# Fitting an antibody Fv to the helical face of a GIY-YIG domain

A surface that mixes lysines with aromatic and aliphatic side chains poses a double problem: a binder must cover the nonpolar patches while giving nearby charged and polar groups partners to replace the water they lose. Here that surface belongs to a GIY-YIG domain-containing protein from Bacteroidota, and the binder is an antibody Fv. All structures and binding outcomes are model predictions, so experiments might show something different.

Target sequence, possibly one domain of the protein: MAIVYILYSDNLDRYYIGSCLDLEQRIQQHILNNKGFTARAQDWKIFFKIINLEYQQAQRIEKHIKNMKSKTYLVNLKKYDEITQELIQKYK

Starting Fv: VH: QITLKESGPTLVKPTQTLTLTCTFSGFSLSDDGVVMSWIRQPPGKALEWLASIYGDIGVFYNPSLKSRLTVTKDTSKNQVVLTMTNMDPVDTATYYCARMEADGFAYWGQGTLVTVSS VL: DIQMTQSPSSLSTSVGDRVTITCRASQDDEIVLAWYQQKPGKAPKLLIYDNKKLASGVASRFSGSGSGTDFTFTISSLQPEDVATYFCQQLDPRNSTFGQGTKLEIK

Numbering is sequential along each chain, and VH or VL marks a binder residue. Each candidate carries swaps that a script applies to the running best, initially the starting Fv.

## The CDR-H1 edge and CDR-H3

Following VH p.Gly33Gln, the complex shows impaired predicted binding. This CDR-H1 glycine only grazes target Met68, and the glutamine candidate has no reliable pose from which to read new contacts. The site may need glycine's small size or backbone freedom, but the contacts do not settle that. The swap is dropped.

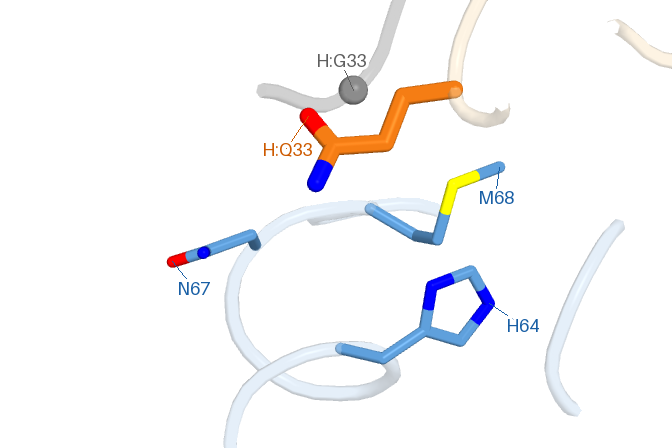
VH p.Gly33Gln, with the old side chain in gray, the new one in orange, and target His64, Asn67 and Met68 in blue. The close-ups each come from a single predicted structure, whose polar contacts are dashed; a bond that most other predictions lack is treated as absent in the text.

In the predictions, combining VH p.Val35Phe, VH p.Asp103Ser and VL p.Asp29Ser appears to compromise binding. VH Asp103, in CDR-H3, sits where a target loop enters a helix. It hydrogen-bonds to target Ser70 and Thr72 and to the backbone of Lys71 and Thr72, while packing against Ser70 and Lys71. Serine is shorter and uncharged, so it probably replaces neither this network nor the salt bridge from VL Asp29 to target Lys79. Phenylalanine adds bulk where VH Val35 brushes target Met68. The new pose is uncertain, and the effects cannot be separated.

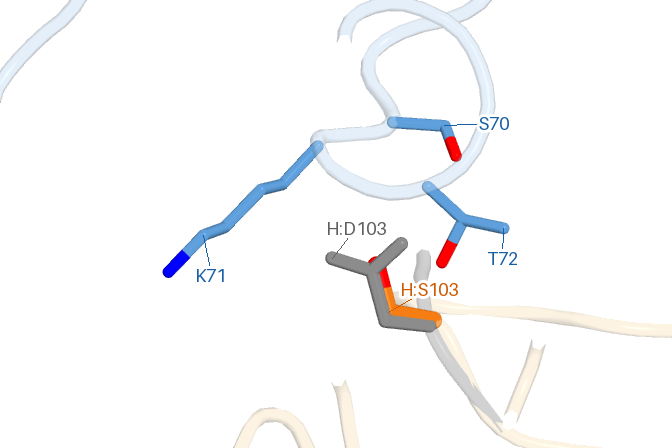
VH p.Asp103Ser, overlaid on the earlier design's pose, with target Ser70, Lys71 and Thr72.

## Around target Lys71

Taken as a whole, the candidate with VH p.Ile57Glu, VH p.Asp103Leu and VL p.Val32Trp is predicted to bind less tightly than the running best. Leucine cannot make the aspartate's side-chain hydrogen bonds, and tryptophan may crowd target Lys71, against which VL Val32 rests. VH Ile57 lightly touches target His64, Tyr73, Glu86 and Leu87, so glutamate could bring like charges together. Without a dependable pose, each explanation remains an inference.

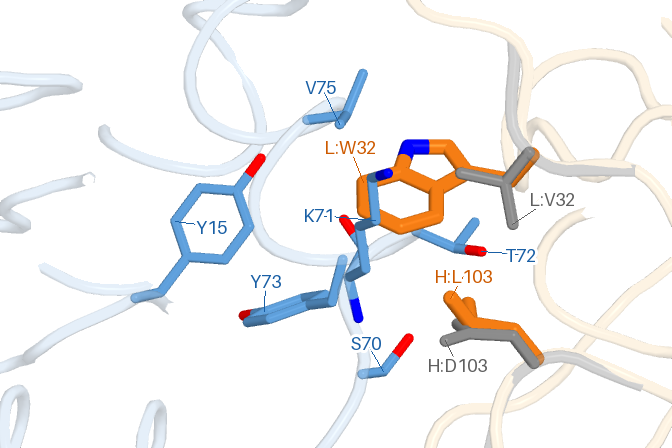
VH p.Asp103Leu and VL p.Val32Trp, overlaid on the earlier design's pose, with target Tyr15, Ser70, Lys71, Thr72, Tyr73 and Val75.

Once VL p.Val32Ser is in the sequence, affinity is expected to be lower. The CDR-L1 valine lies against target Lys71, which also forms a salt bridge with VL Asp50. Lysine has a hydrocarbon stem beneath its charged tip, and valine plausibly covers that stem better than a small, polar serine does. The candidate cannot be placed reliably, and the starting Fv remains the running best.

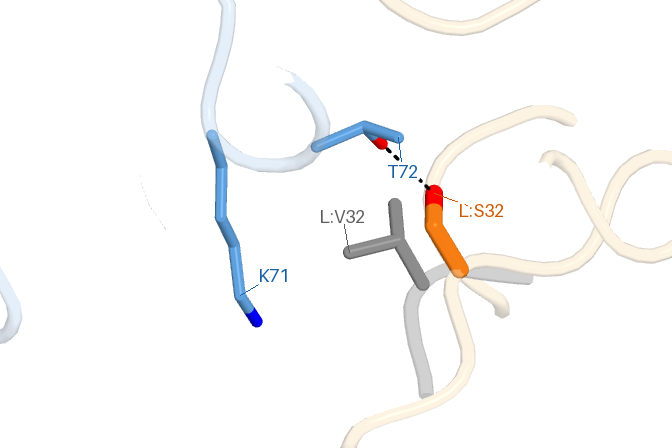
VL p.Val32Ser beside target Lys71 and Thr72.

## CDR-H2 and the charged rim

Following VH p.Tyr54Lys, VL p.Glu30Gln and VL p.Leu91Asn, the modelled complex shows impaired binding. In the running best, VH Tyr54 packs against target Tyr73, VL Glu30 pairs with target Lys78, and VL Leu91 skims target Thr72 and Asn76. The swaps trade a ring for a positive charge on a lysine-rich face, neutralize an acid and make a nonpolar position polar. No trustworthy pose emerges, and any of them could be responsible.

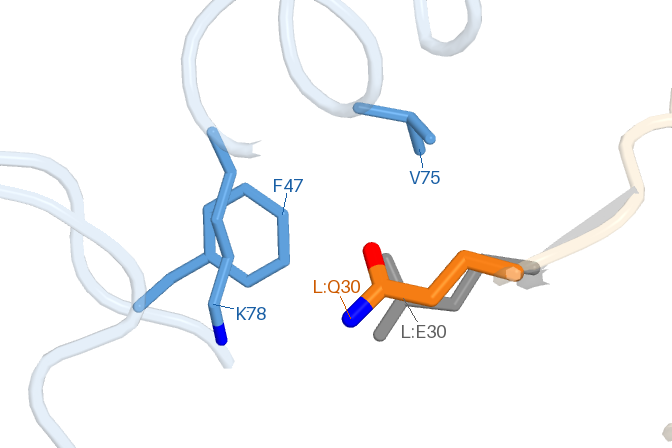
VL p.Glu30Gln with target Phe47, Val75 and Lys78.

As computed, the combination of VH p.Asp56Ile, VL p.Asp29Arg and VL p.Arg94Ile appears to compromise binding. The original residues form salt bridges with target Lys90, Lys79 and Glu82, respectively. The isoleucines cannot pair with charges, and the new arginine could repel target Lys79. Lost charge complementarity is a reasonable reading, although the candidate's contacts are unresolved.

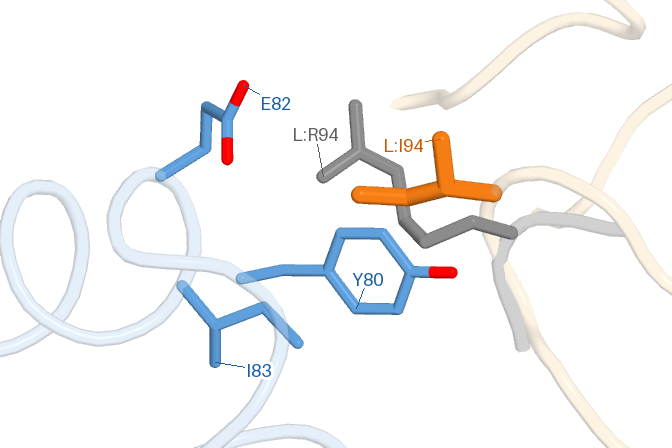
VL p.Arg94Ile with target Tyr80, Glu82 and Ile83.

Taken alone, the VH p.Phe60Ile variant may well bind less tightly than the running best, according to the prediction. The CDR-H2 phenylalanine lies against Ile83 on a target helix, whereas the isoleucine candidate has no well-defined pose. Both side chains are hydrophobic, which suggests that the ring's reach or flat shape matters here. The phenylalanine stays in the running best.

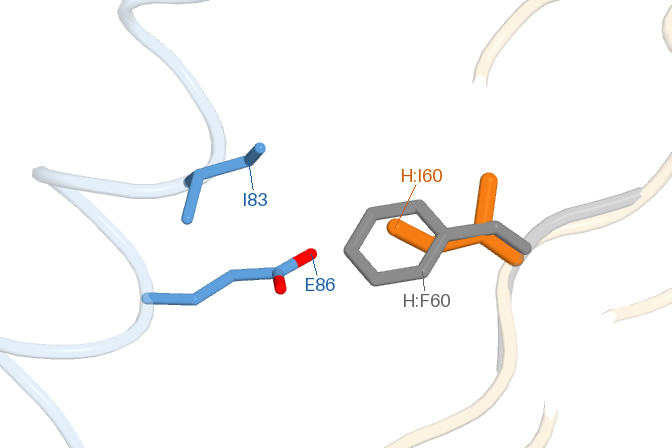
VH p.Phe60Ile, overlaid on the earlier design's pose, with target Ile83 and Glu86.

## CDR-L3 and the heavy-chain loops

Once VL p.Arg94Gly is in the sequence, predicted affinity is about unchanged. The CDR-L3 arginine packs against target Tyr80 and forms a salt bridge with target Glu82. Glycine keeps only a glancing contact with that tyrosine, but VH Phe60 now packs against it. This new contact may offset the loss, or the salt bridge may contribute little, as is common for ion pairs exposed to water. The swap is not carried forward.

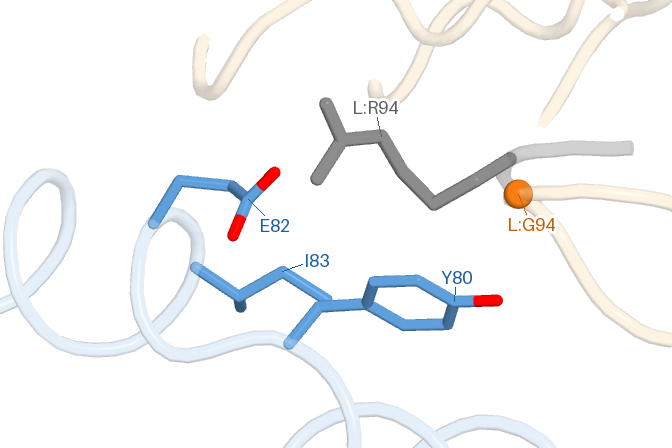
VL p.Arg94Gly with target Tyr80, Glu82 and Ile83.

Taken together, VH p.Ile57Ser, VH p.Asp103Tyr and VL p.Leu91Trp give a candidate expected to bind less tightly than the running best. VH Asp103 and VL Leu91 both lie by target Thr72, so large rings at these positions may crowd the site, besides removing the aspartate's charge. Serine also offers less nonpolar surface than VH Ile57 does near target Leu87. The pose is too uncertain to check either idea.

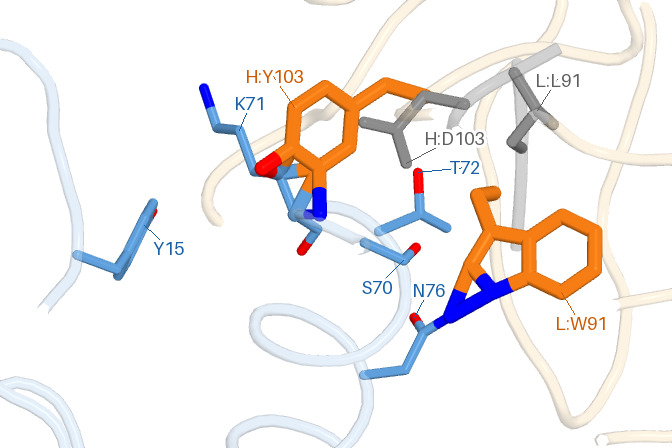
VH p.Asp103Tyr and VL p.Leu91Trp with target Tyr15, Ser70, Lys71, Thr72 and Asn76.

With VH p.Asp32Arg, VH p.Ala102Asn and VL p.Asp29Glu, computed binding appears compromised. VH Asp32 hydrogen-bonds to and packs against target Asn67, a fit that a long, positive arginine may not reproduce. VH Ala102 just reaches target Lys69 and Ser70, and asparagine needs more room. Glutamate keeps the charge that VL Asp29 offers target Lys79, but extends it farther. The new contacts are unknown, and the conservative swap cannot be judged apart from its companions.

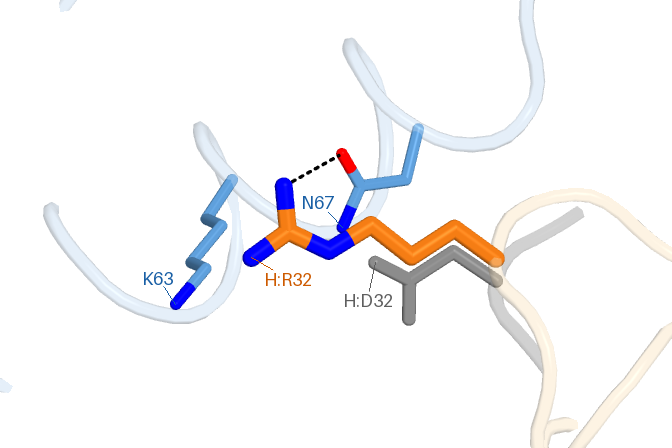
VH p.Asp32Arg with target Lys63 and Asn67.

As a set, VH p.Tyr54Thr, VH p.Asp103Gly and VL p.Arg94Lys may well loosen binding relative to the running best, the model suggests. Threonine lacks the ring that meets target Tyr73, and glycine has no side chain to bond with target Ser70 through Thr72. Lysine preserves the charge facing target Glu82. The VH swaps therefore seem the likelier causes, though no firm pose supports that inference.

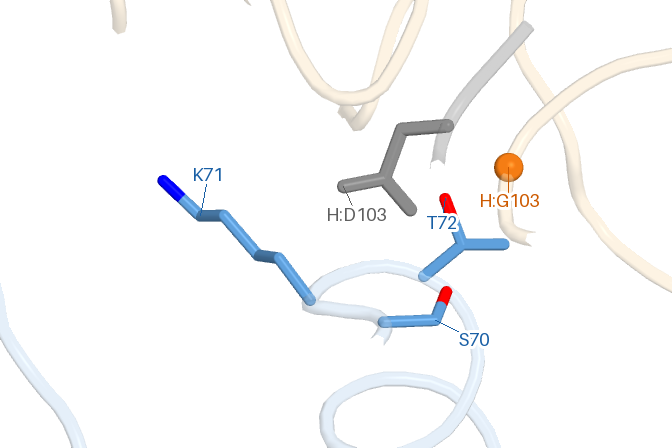
VH p.Asp103Gly with target Ser70, Lys71 and Thr72.

Once VH p.Asp56Ser, VH p.Ala102Val and VL p.Val32Ala are in the sequence, modelled affinity is lower. Serine removes the charge paired with target Lys90, valine adds branching beside target Lys69 and Ser70, and alanine offers less cover for target Lys71. That last change echoes VL p.Val32Ser, but it is not isolated here, and the candidate has no credible placement.

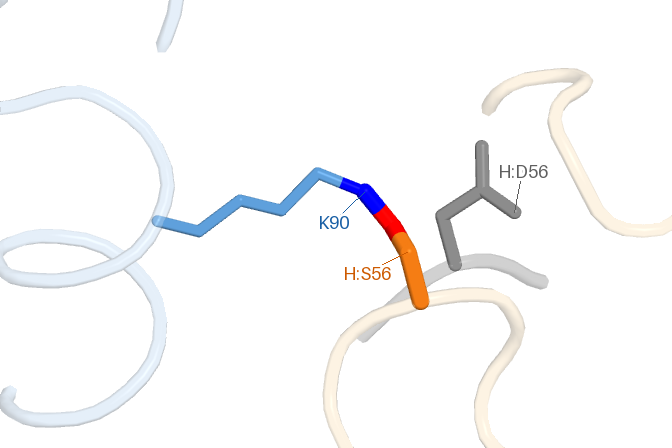
VH p.Asp56Ser with target Lys90.

Following VH p.Asp103Tyr on its own, the complex shows impaired predicted binding. This candidate isolates the CDR-H3 position, although its pose is unresolved. A compact carboxylate suits the start of a helix, where backbone NH groups lack partners, and it can also accept hydrogen bonds from target Ser70 and Thr72. Tyrosine probably cannot match that geometry. The same reasoning fits the candidates with serine, leucine or glycine here. The starting Fv is still the running best.

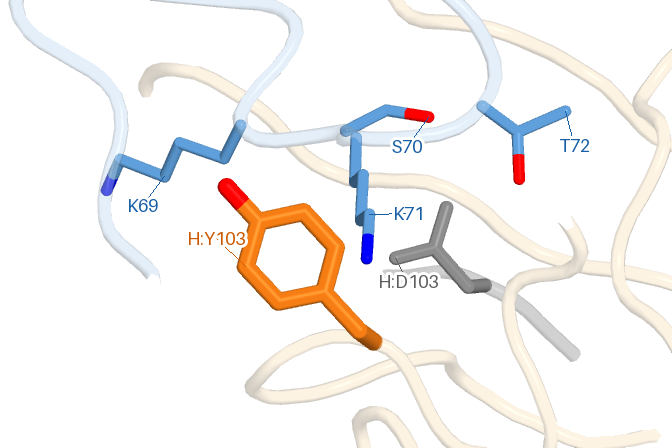
VH p.Asp103Tyr with target Lys69, Ser70, Lys71 and Thr72.

## Along target Val75 to Ile83

In the predictions, combining VH p.Phe60Tyr, VL p.Glu30Ile and VL p.Arg94Lys appears to boost binding. VL Ile30 gives up the glutamate's salt bridge to target Lys78 and settles against target Phe47 and Val75, a nonpolar patch formed by a strand and a helix. VL Lys94 retains the contact with target Tyr80 and the salt bridge to target Glu82, and also packs against that glutamate. VH Tyr60 keeps a ring but only brushes target Ile83 and Glu86.

Burying the nonpolar patch is a plausible source of the gain, but no candidate tests it separately. All three swaps enter the running best.

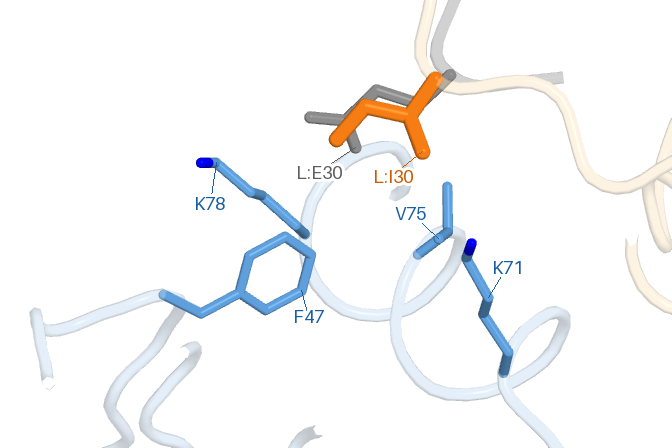
VL p.Glu30Ile with target Phe47, Lys71, Val75 and Lys78.

Taken alone, VL p.Pro93Met gives a candidate predicted to bind far more tightly than the running best. The CDR-L3 proline packs against target Asn76. Methionine keeps that contact, reaches target Tyr73 and Ile83, and adds a backbone hydrogen bond to the asparagine. Its flexible side chain probably fills nonpolar space beyond proline's reach, and replacing proline also provides a backbone NH that can donate a hydrogen bond. VH Tyr60 and VL Lys94 now pack against target Ile83 too, suggesting a closer fit across this region. The swap is kept.

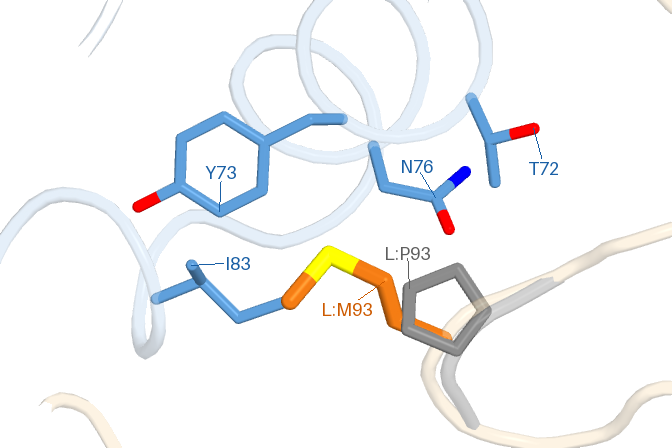
VL p.Pro93Met with target Thr72, Tyr73, Asn76 and Ile83.

## The whole interface

The best design overall carries VH p.Phe60Tyr with VL p.Glu30Ile, p.Pro93Met and p.Arg94Lys. Its predicted binding is far better than that of the starting Fv, and its interface is modelled with confidence.

Final Fv: VH: QITLKESGPTLVKPTQTLTLTCTFSGFSLSDDGVVMSWIRQPPGKALEWLASIYGDIGVYYNPSLKSRLTVTKDTSKNQVVLTMTNMDPVDTATYYCARMEADGFAYWGQGTLVTVSS VL: DIQMTQSPSSLSTSVGDRVTITCRASQDDIIVLAWYQQKPGKAPKLLIYDNKKLASGVASRFSGSGSGTDFTFTISSLQPEDVATYFCQQLDMKNSTFGQGTKLEIK

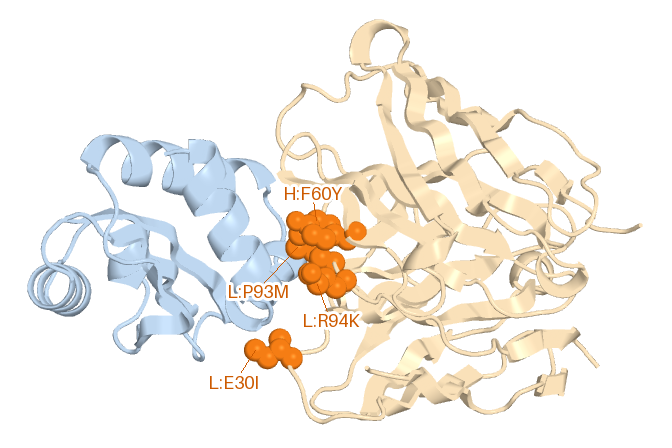
The final complex, with the target in pale blue, the binder in pale orange and side chains that differ from the start as orange spheres.

The predictions favor aspartate at VH 103 to engage target Ser70 through Thr72, and valine at VL 32 against target Lys71. Around target Ile83, they favor a flexible nonpolar side chain at VL 93, with methionine giving the clearest gain, and an aromatic ring at VH 60, where the final tyrosine also hydrogen-bonds to target Glu86. Isoleucine at VL 30 appears to suit target Phe47 and Val75, though that evidence comes from combined swaps.

Other contacts persist without being tested singly. VH Tyr54 meets target Tyr73, VH Asp32 bonds to target Asn67, VL Asp50 pairs with target Lys71, and VL Asp29 and VL Asp92 pair with target Lys79. Some salt bridges look dispensable: VL 94 tolerates glycine, and the final model lacks the original bridges to target Lys78 and Lys90.

The predictions argue against replacing VH Asp103, putting glutamine in place of VH Gly33, making VL 32 small and polar, or removing the ring at VH 60. More tentatively, they also discourage stripping several charge pairs at once or adding positive charge opposite this lysine-rich face.